Side-chain requirements of a minibinder directed at acylphosphatase

The starting design is a 93-residue minibinder that lays its second and third helices against the acylphosphatase of Mesorhizobium japonicum. All structures and binding changes described here come from a computational model that predicts and judges interfaces, and none is measured.

Target sequence: MNDRKRAVQARVYGRVQGVGYRIWTRSEAAGLGLVGWVRNERDGSVTAWLAGADAAVSAMIERLRQGPAGASVSRVEVEEIETWTAPGDFRIVA

Starting binder sequence: QFDVTFFDESFLPLSRAEVRRRMLAYFERVLAELERRGVSEEDLDEFLFRFADLLDDVMYYKANGPNDPESPDFKAIMEDEREFRSFIDELLR

Structure prediction before any mutation:
């Protein structure tokens, strides 16, 4: 593991379900070397839990603000996670 | 015994529209069986929610992903499909 690890939970609001947000998120996060997960929420939002190098986490947050083609992101709420155990990969979860 | 496959690598050469049609046909068959068994409203709602999620992932992949069963995106969808199948198997037990 490299120094400067960071974890956040992002909650993404807008027209963000039904547009491939979860599979897009996994692909982008994996390309940045991040681990974590992404889940659709019953209220129509998407939650992404992201961990990895500080710069990669920051880059992923900015990508989440844009989303895939077809998404219309209105708000991204980010919470820093203080205590965490890294998962082994990045997963789509139910 | 309810043998349903919602998505696997045999679907890769099919058009996006044909994949959608097959997934919806499988969905209708499973839904009919769950209703016949009288599963709870909560379990039916979960089934509907998870199917919509899987369908969305697959539709995005068919439009944007490589046509390659070795791709990480395809493998992620197969993990999601396997978890969904496990959930259905428990309900149809």
């Amino acid at each position: 593991m490299n120094d400067r690890k960071r974890a956040v939970q992002a909650r993404v609001y807008g027209r963000v379900q039904g547009v491939g947000y979860r599979i897009w998120t996994r692909s982008e996060a994996a390309g940045l070397g991040l681990v974590g997960w992404v889940r659709n929420e019953r209220d129509g939002s998407v939650t992404a839990w992201l961990a990895g190098a500080d710069a990669a986490v920051s880059a992923m947050i900015e990508r989440l603000r844009q989303g895939p083609a077809g998404a219309s992101v209105s708000r991204v709420e980010v919470e820093e996670i203080e205590t965490w155990t890294a998962p082994g990969d990045f997963r789509i979860v139910a | 015994q309810f043998d349903v496959t919602f998505f696997d690598e045999s679907f890769l050469p099919l058009s996006r529209a044909e994949v959608r049609r097959r997934m919806l046909a499988y969905f209708e068959r499973v839904l009919a069986e769950l209703e016949r068994r009288g599963v709870s409203e909560e379990d039916l709602d979960e089934f509907l929610f998870r199917f919509a999620d899987l369908l969305d992932d697959v539709m995005y992949y068919k439009a944007n992903g490589p046509n390659d069963p070795e791709s990480p995106d395809f493998k992620a969808i197969m993990e999601d499909e396997r978890e969904f199948r496990s959930f259905i198997d428990e309900l149809l037990r």

The binder's second helix runs past the target loop containing Gly18, Val19 and Gly20 and reaches the target segment from Asn40 to Arg42. Both contacting helices meet the target helix that carries Arg22, Ile23, Trp24 and Arg26. The target surface is rich in arginine, and the binder faces it with acidic side chains and a few hydrophobic ones. Each variant is compared with its parent, the best design at that point.

The first variant carries Asp73Thr in the binder's third helix, where the aspartate rests against target Ile23 and forms a salt bridge with target Arg26. Per the model, this edit probably impairs recognition of the target. The variant cannot be placed reliably, so its contacts are unknown, but a neutral, β-branched threonine would give up the charge pairing and may suit the helix poorly. The starting design remains the parent.

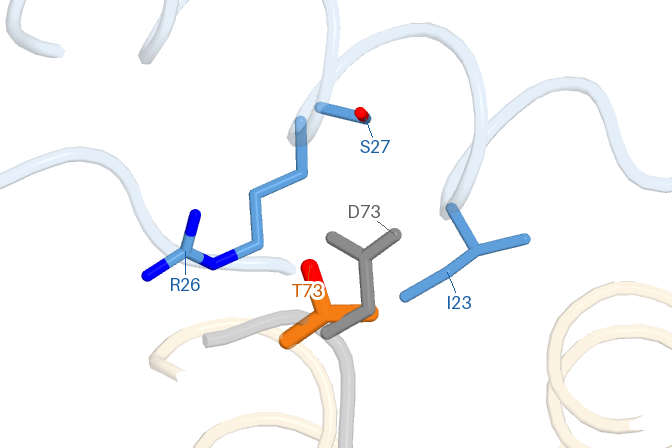
Binder edit Asp73Thr, with the old side chain in gray, the new one in orange, and target Ile23, Arg26 and Ser27 in blue. Throughout, dashed lines are the polar contacts of just the one model drawn; the text counts only contacts that most of the models share.

Tyr60Ala and Glu79Leu are made together. In the second helix, binder Tyr60 lies against target Gly20, Ile23, Trp24 and Pro68, while Glu79 in the third pairs with target Arg91. For this variant, predicted binding deteriorates sharply, and no dependable pose emerges. The loss of a broad aromatic contact and the loss of a charge pair are both plausible causes, which this variant cannot separate.

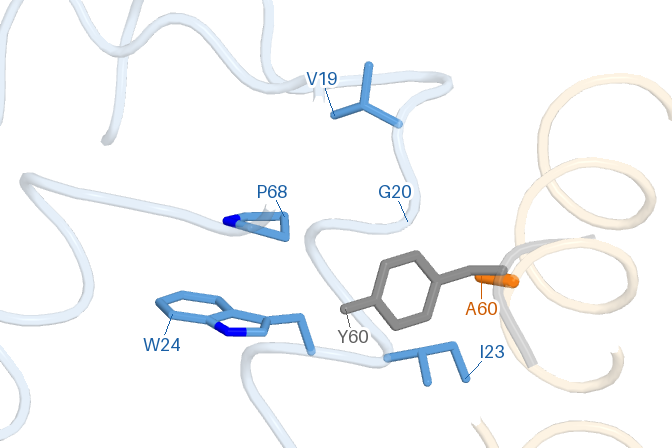
Binder edit Tyr60Ala beside target Val19, Gly20, Ile23, Trp24 and Pro68.

Arg50Pro replaces a second-helix residue that leans on target Ala94. In the prediction, this mutant looks like a large step backward, and its position on the target is unresolved. Proline lacks the amide hydrogen needed for helical hydrogen bonding, so distortion of the helix here may matter more than the missing arginine contact.

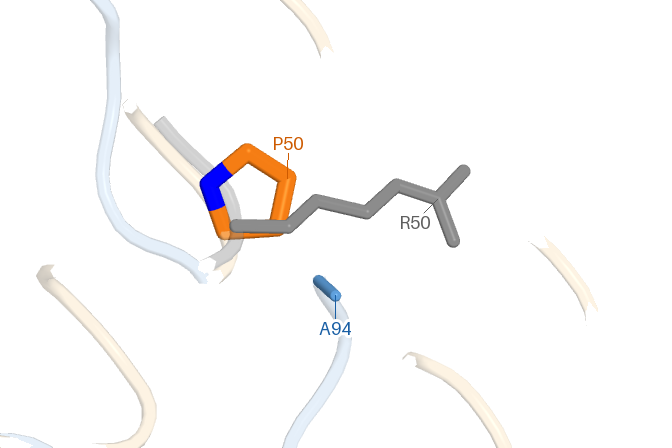
Binder edit Arg50Pro beside target Ala94.

Glu46Met, one turn earlier in the same helix, changes the salt-bridge partner of target Arg42. The model suggests that the edit probably weakens recognition. The methionine only grazes Arg42. A flexible hydrophobic chain may be poorly accommodated beside this charged group, although the contacts do not show whether the lost bridge itself matters.

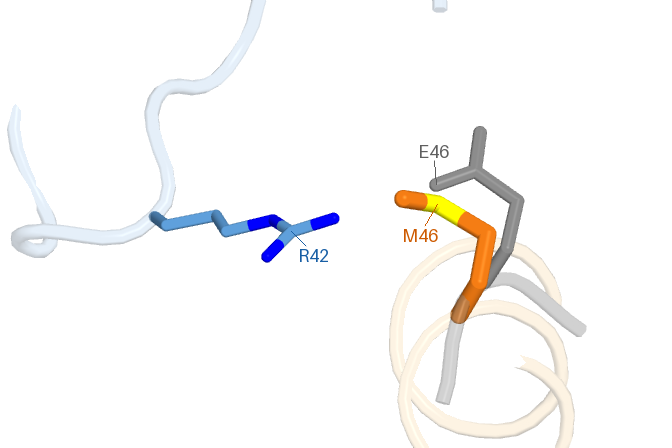
Binder edit Glu46Met beside target Arg42.

Asp57Glu lengthens a second-helix side chain that forms a salt bridge with target Arg22. For this variant, computed binding falls steeply, and no trustworthy complex is obtained. Because the charge is conserved, the result suggests a geometric requirement, with one extra methylene enough to misplace the carboxylate.

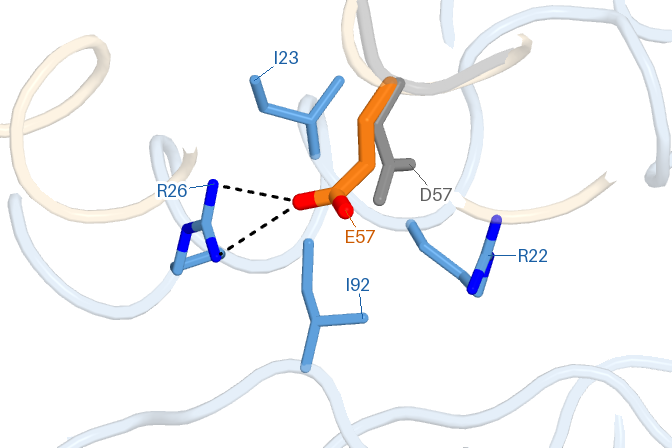
Binder edit Asp57Glu among target Arg22, Ile23, Arg26 and Ile92.

Glu46Pro returns to the binder glutamate that pairs with target Arg42. As modelled, the mutant looks like a wash, and the parent is retained. Proline makes no persistent target contact. Elsewhere, binder Asp57 gains contact with target Ile23, binder Phe49 loses contact with target Glu41, and binder Asp53 loses its backbone hydrogen bond with target Arg22. The Arg42 bridge thus appears dispensable, at least alongside these adjustments. Proline may be tolerated better here than at position 50 because it lies nearer the start of the helix.

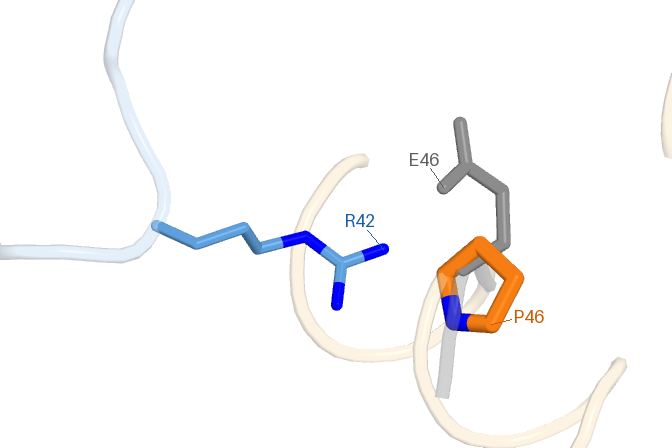
Binder edit Glu46Pro beside target Arg42.

Asp56Gln alters the second-helix residue that sits against target Gly18 and hydrogen-bonds to the backbone of Gly18, Val19 and Gly20. According to the model, recognition is probably severely impaired, and the variant has no well-defined placement. Consecutive backbone amides can cradle a small anion, and the longer, neutral glutamine is likely a poor substitute for aspartate in such a site.

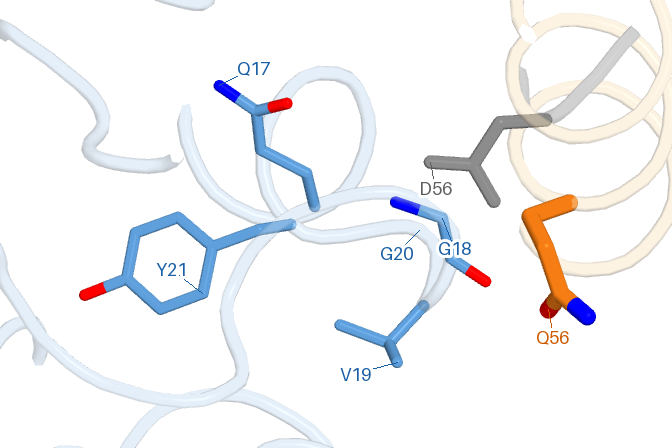
Binder edit Asp56Gln beside target Gln17, Gly18, Val19, Gly20 and Tyr21.

The next variant combines Asp53Tyr in the second helix with Asp80Met in the third. Both aspartates form salt bridges with target Arg22, and Asp53 also packs against and hydrogen-bonds with target Arg22 and Asn40. Binding is predicted to deteriorate greatly, and the new contacts cannot be assigned. Tyrosine may crowd a close polar site, and methionine cannot pair with arginine, but the cost of each edit alone is unknown.

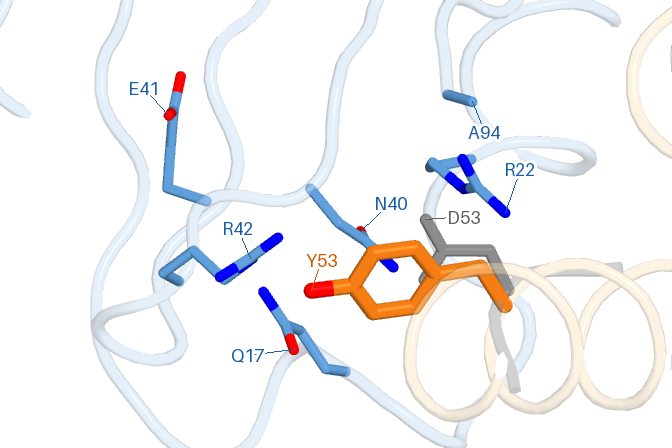
Binder edit Asp53Tyr among target Gln17, Arg22, Asn40, Glu41, Arg42 and Ala94.

Phe49Gln and Tyr60Val exchange two aromatic residues of the second helix. Phe49 covers target Asn40, Glu41 and Arg42, and Tyr60 covers the patch around target Ile23 and Trp24. In the calculation, the double mutant looks like a major setback, with no credible bound arrangement. Neither replacement offers a broad, flat surface, which may explain the result without showing which edit matters more.

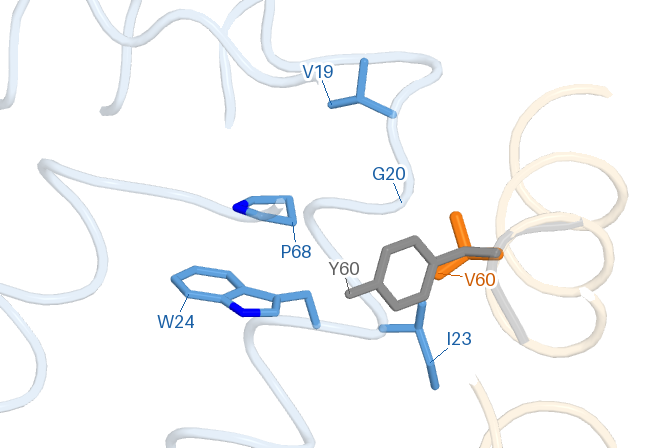
Binder edit Tyr60Val, with the variant laid onto the parent's pose, beside target Val19, Gly20, Ile23, Trp24 and Pro68.

Asp57Trp puts an indole in place of a binder carboxylate paired with target Arg22. Per the model, the edit probably does great harm to recognition. The pose is again uncertain. Since both a longer acid and a bulky aromatic fare badly here, the likeliest reading is that this position needs the short reach of aspartate.

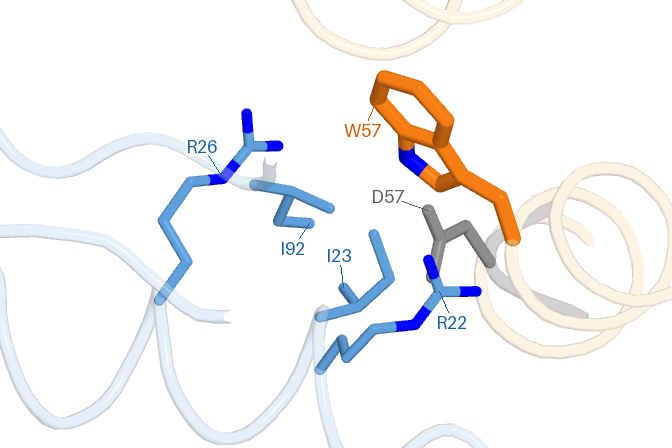
Binder edit Asp57Trp among target Arg22, Ile23, Arg26 and Ile92.

Tyr61Leu changes a second-helix residue with no consistent target contact. For this variant, modelled binding probably deteriorates, and the complex is not predicted with confidence. The interface contacts do not explain this, though the tyrosine might support the binder's own fold.

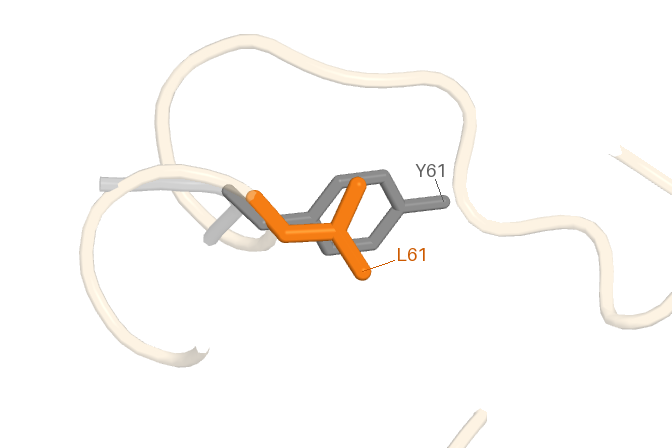
Binder edit Tyr61Leu, with no target residue near enough to be drawn.

Tyr60Met changes only the binder tyrosine that meets target Gly20, Ile23, Trp24 and Pro68. The mutant looks like a long step backward in the model, which finds no reliable pose for it. Hydrophobic character alone seems insufficient, and a rigid ring probably fits this patch better than a flexible chain. That reading also agrees with both double variants that removed Tyr60.

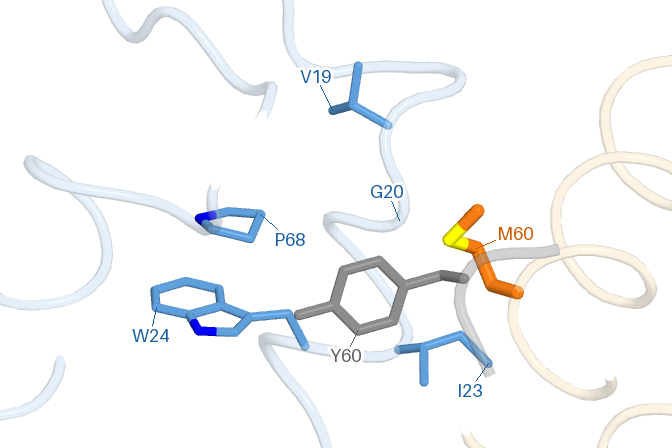
Binder edit Tyr60Met beside target Val19, Gly20, Ile23, Trp24 and Pro68.

Asp53Asn, still on the starting design, exchanges acid for amide at the residue that forms a salt bridge with target Arg22 and hydrogen-bonds with it and with target Asn40. The model indicates that this edit probably enhances recognition greatly. Asn53 gives up the salt bridge and the packing against Arg22, but keeps the backbone hydrogen bond with that residue and both kinds of contact with Asn40. Binder Asp56 now also touches target Val19, and binder Asp57 touches target Ile23. A neutral group of the same size may be cheaper to bury and may ease repulsion among neighbouring binder acids, letting the helix settle closer. This variant becomes the parent.

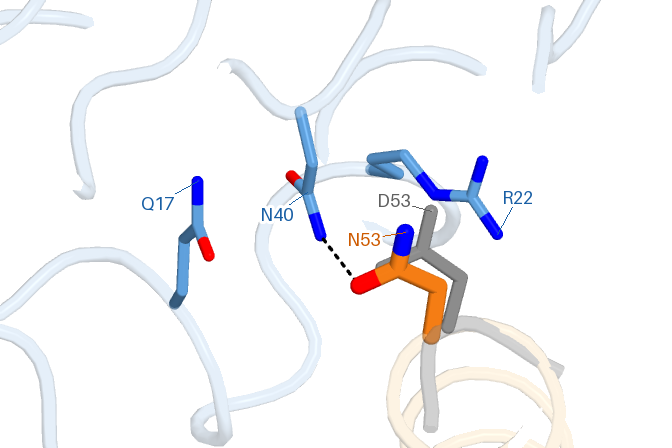
Binder edit Asp53Asn among target Gln17, Arg22 and Asn40.

Asp80Glu lengthens the third-helix acid that pairs with target Arg22. For this variant, binding is expected to improve. Glu80 keeps the salt bridge and reaches target Ile92, while binder Asn53 comes to rest against Arg22 and binder Asp57 gains a hydrogen bond to the backbone of target Ile23. The added methylene, so unfavorable at position 57, seems here to supply useful reach. The edit is carried forward with Asp53Asn.

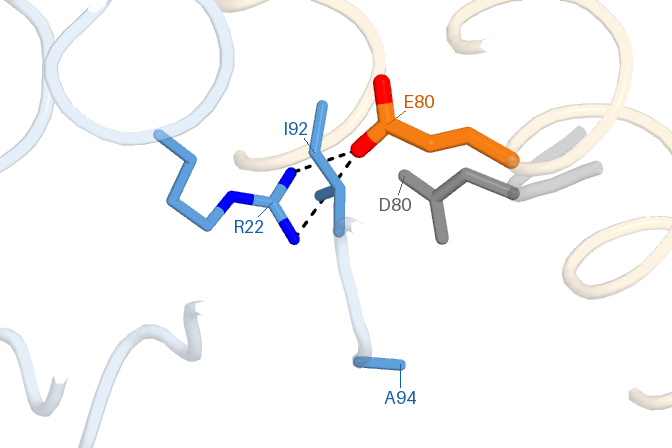
Binder edit Asp80Glu among target Arg22, Ile92 and Ala94.

Phe49Leu substitutes an aliphatic side chain for the binder ring that lies along the target segment from Asn40 to Arg42. By prediction, the mutant looks like a substantial loss. Leu49 holds no lasting target contact, and packing is also lost between binder Asn53 and target Asn40 and between binder Ile77 and target Ile23. The ring therefore seems to help seat the binder well beyond its own site. The parent keeps Phe49.

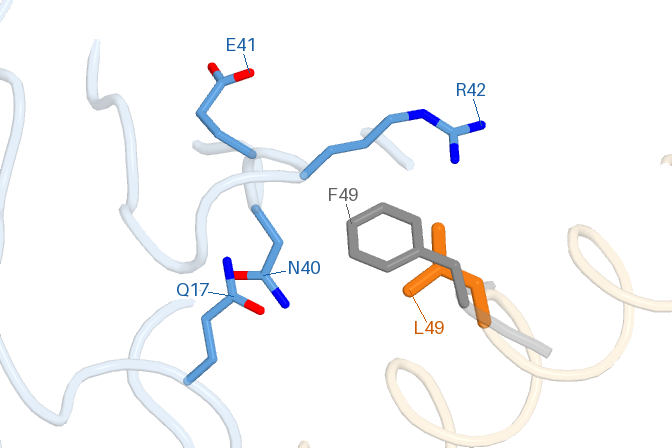
Binder edit Phe49Leu beside target Gln17, Asn40, Glu41 and Arg42.

Phe2Met and Pro72Gly are introduced together. Binder Phe2 lies in a loop without stable target contact, and Pro72, in the third helix, only brushes target Arg26. Per the model, the pair probably enhances recognition. Met2 likewise makes no stable contact and Gly72 still only brushes Arg26, so the contacts do not account for the gain. Removing proline might relax the third helix, but neither edit is tested alone. Both pass into the new parent.

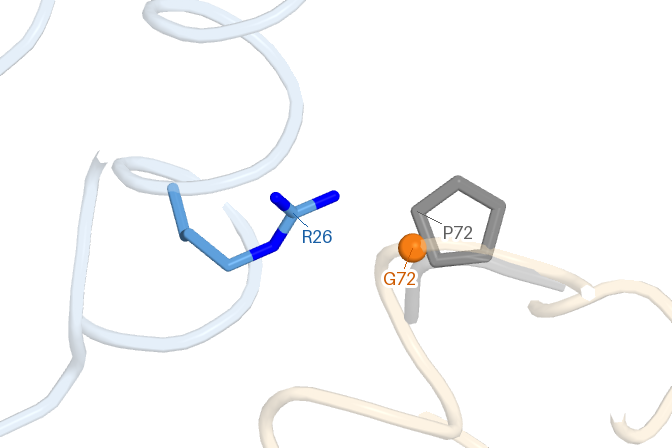
Binder edit Pro72Gly beside target Arg26.

Asp73Tyr replaces the third-helix aspartate that touches target Ile23 and pairs with target Arg26. For this variant, predicted binding deteriorates markedly, and the edit is not kept. Tyr73 lies against target Ile23 and Ser27 but forms no salt bridge. Together with the threonine variant, this suggests that pairing with Arg26 is worth more here than added packing.

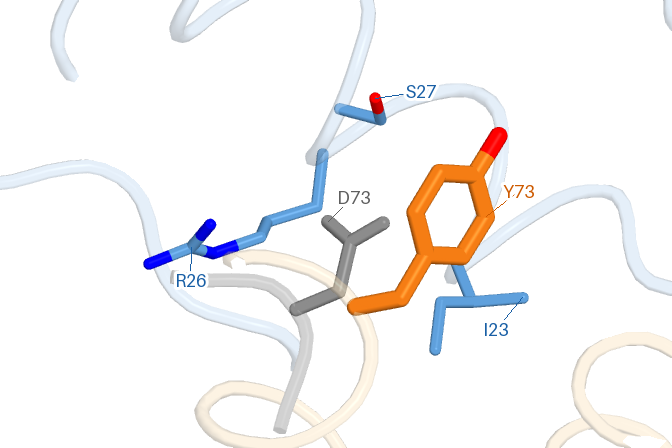
Binder edit Asp73Tyr among target Ile23, Arg26 and Ser27.

The best design overall carries Phe2Met, Asp53Asn, Pro72Gly and Asp80Glu. Its interface is modelled with confidence, and its predicted binding is far better than that of the starting design.

Final binder sequence: QMDVTFFDESFLPLSRAEVRRRMLAYFERVLAELERRGVSEEDLDEFLFRFANLLDDVMYYKANGPNDPESGDFKAIMEEEREFRSFIDELLR

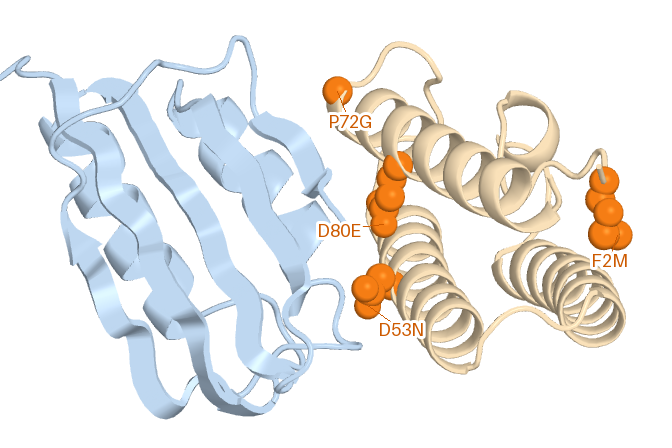
The whole final complex, with the target in pale blue, the binder in pale orange, and side chains that differ from the start as orange spheres.

Against this target, the predictions favor a closely fitted polar centre flanked by aromatic rings. On the binder's second helix, the centre consists of Asp56 against the backbone of target Gly18 to Gly20, the short acid Asp57 at target Arg22, and the neutral amide Asn53 between target Arg22 and Asn40. Binder Phe49 covers target Asn40 and Arg42 on one side, and binder Tyr60 covers target Gly20, Ile23, Trp24 and Pro68 on the other. On the third helix, the preferred residues are Asp73, paired with target Arg26, and the longer Glu80, which reaches target Arg22 and Ile92. Binder Met2 and Gly72 are favored as a pair, for reasons that remain unclear.

The predictions disfavor non-aromatic replacements at binder positions 49 and 60, larger side chains at 56 and 57, loss of the acid at 73, proline at 50, and leucine at 61, even though that position makes no steady contact. Position 46 accepts proline but fares worse with methionine. Although the target presents many arginines, negative charge alone is an incomplete guide, since the model prefers a particular length of acid at positions 57 and 80 and an uncharged amide at 53.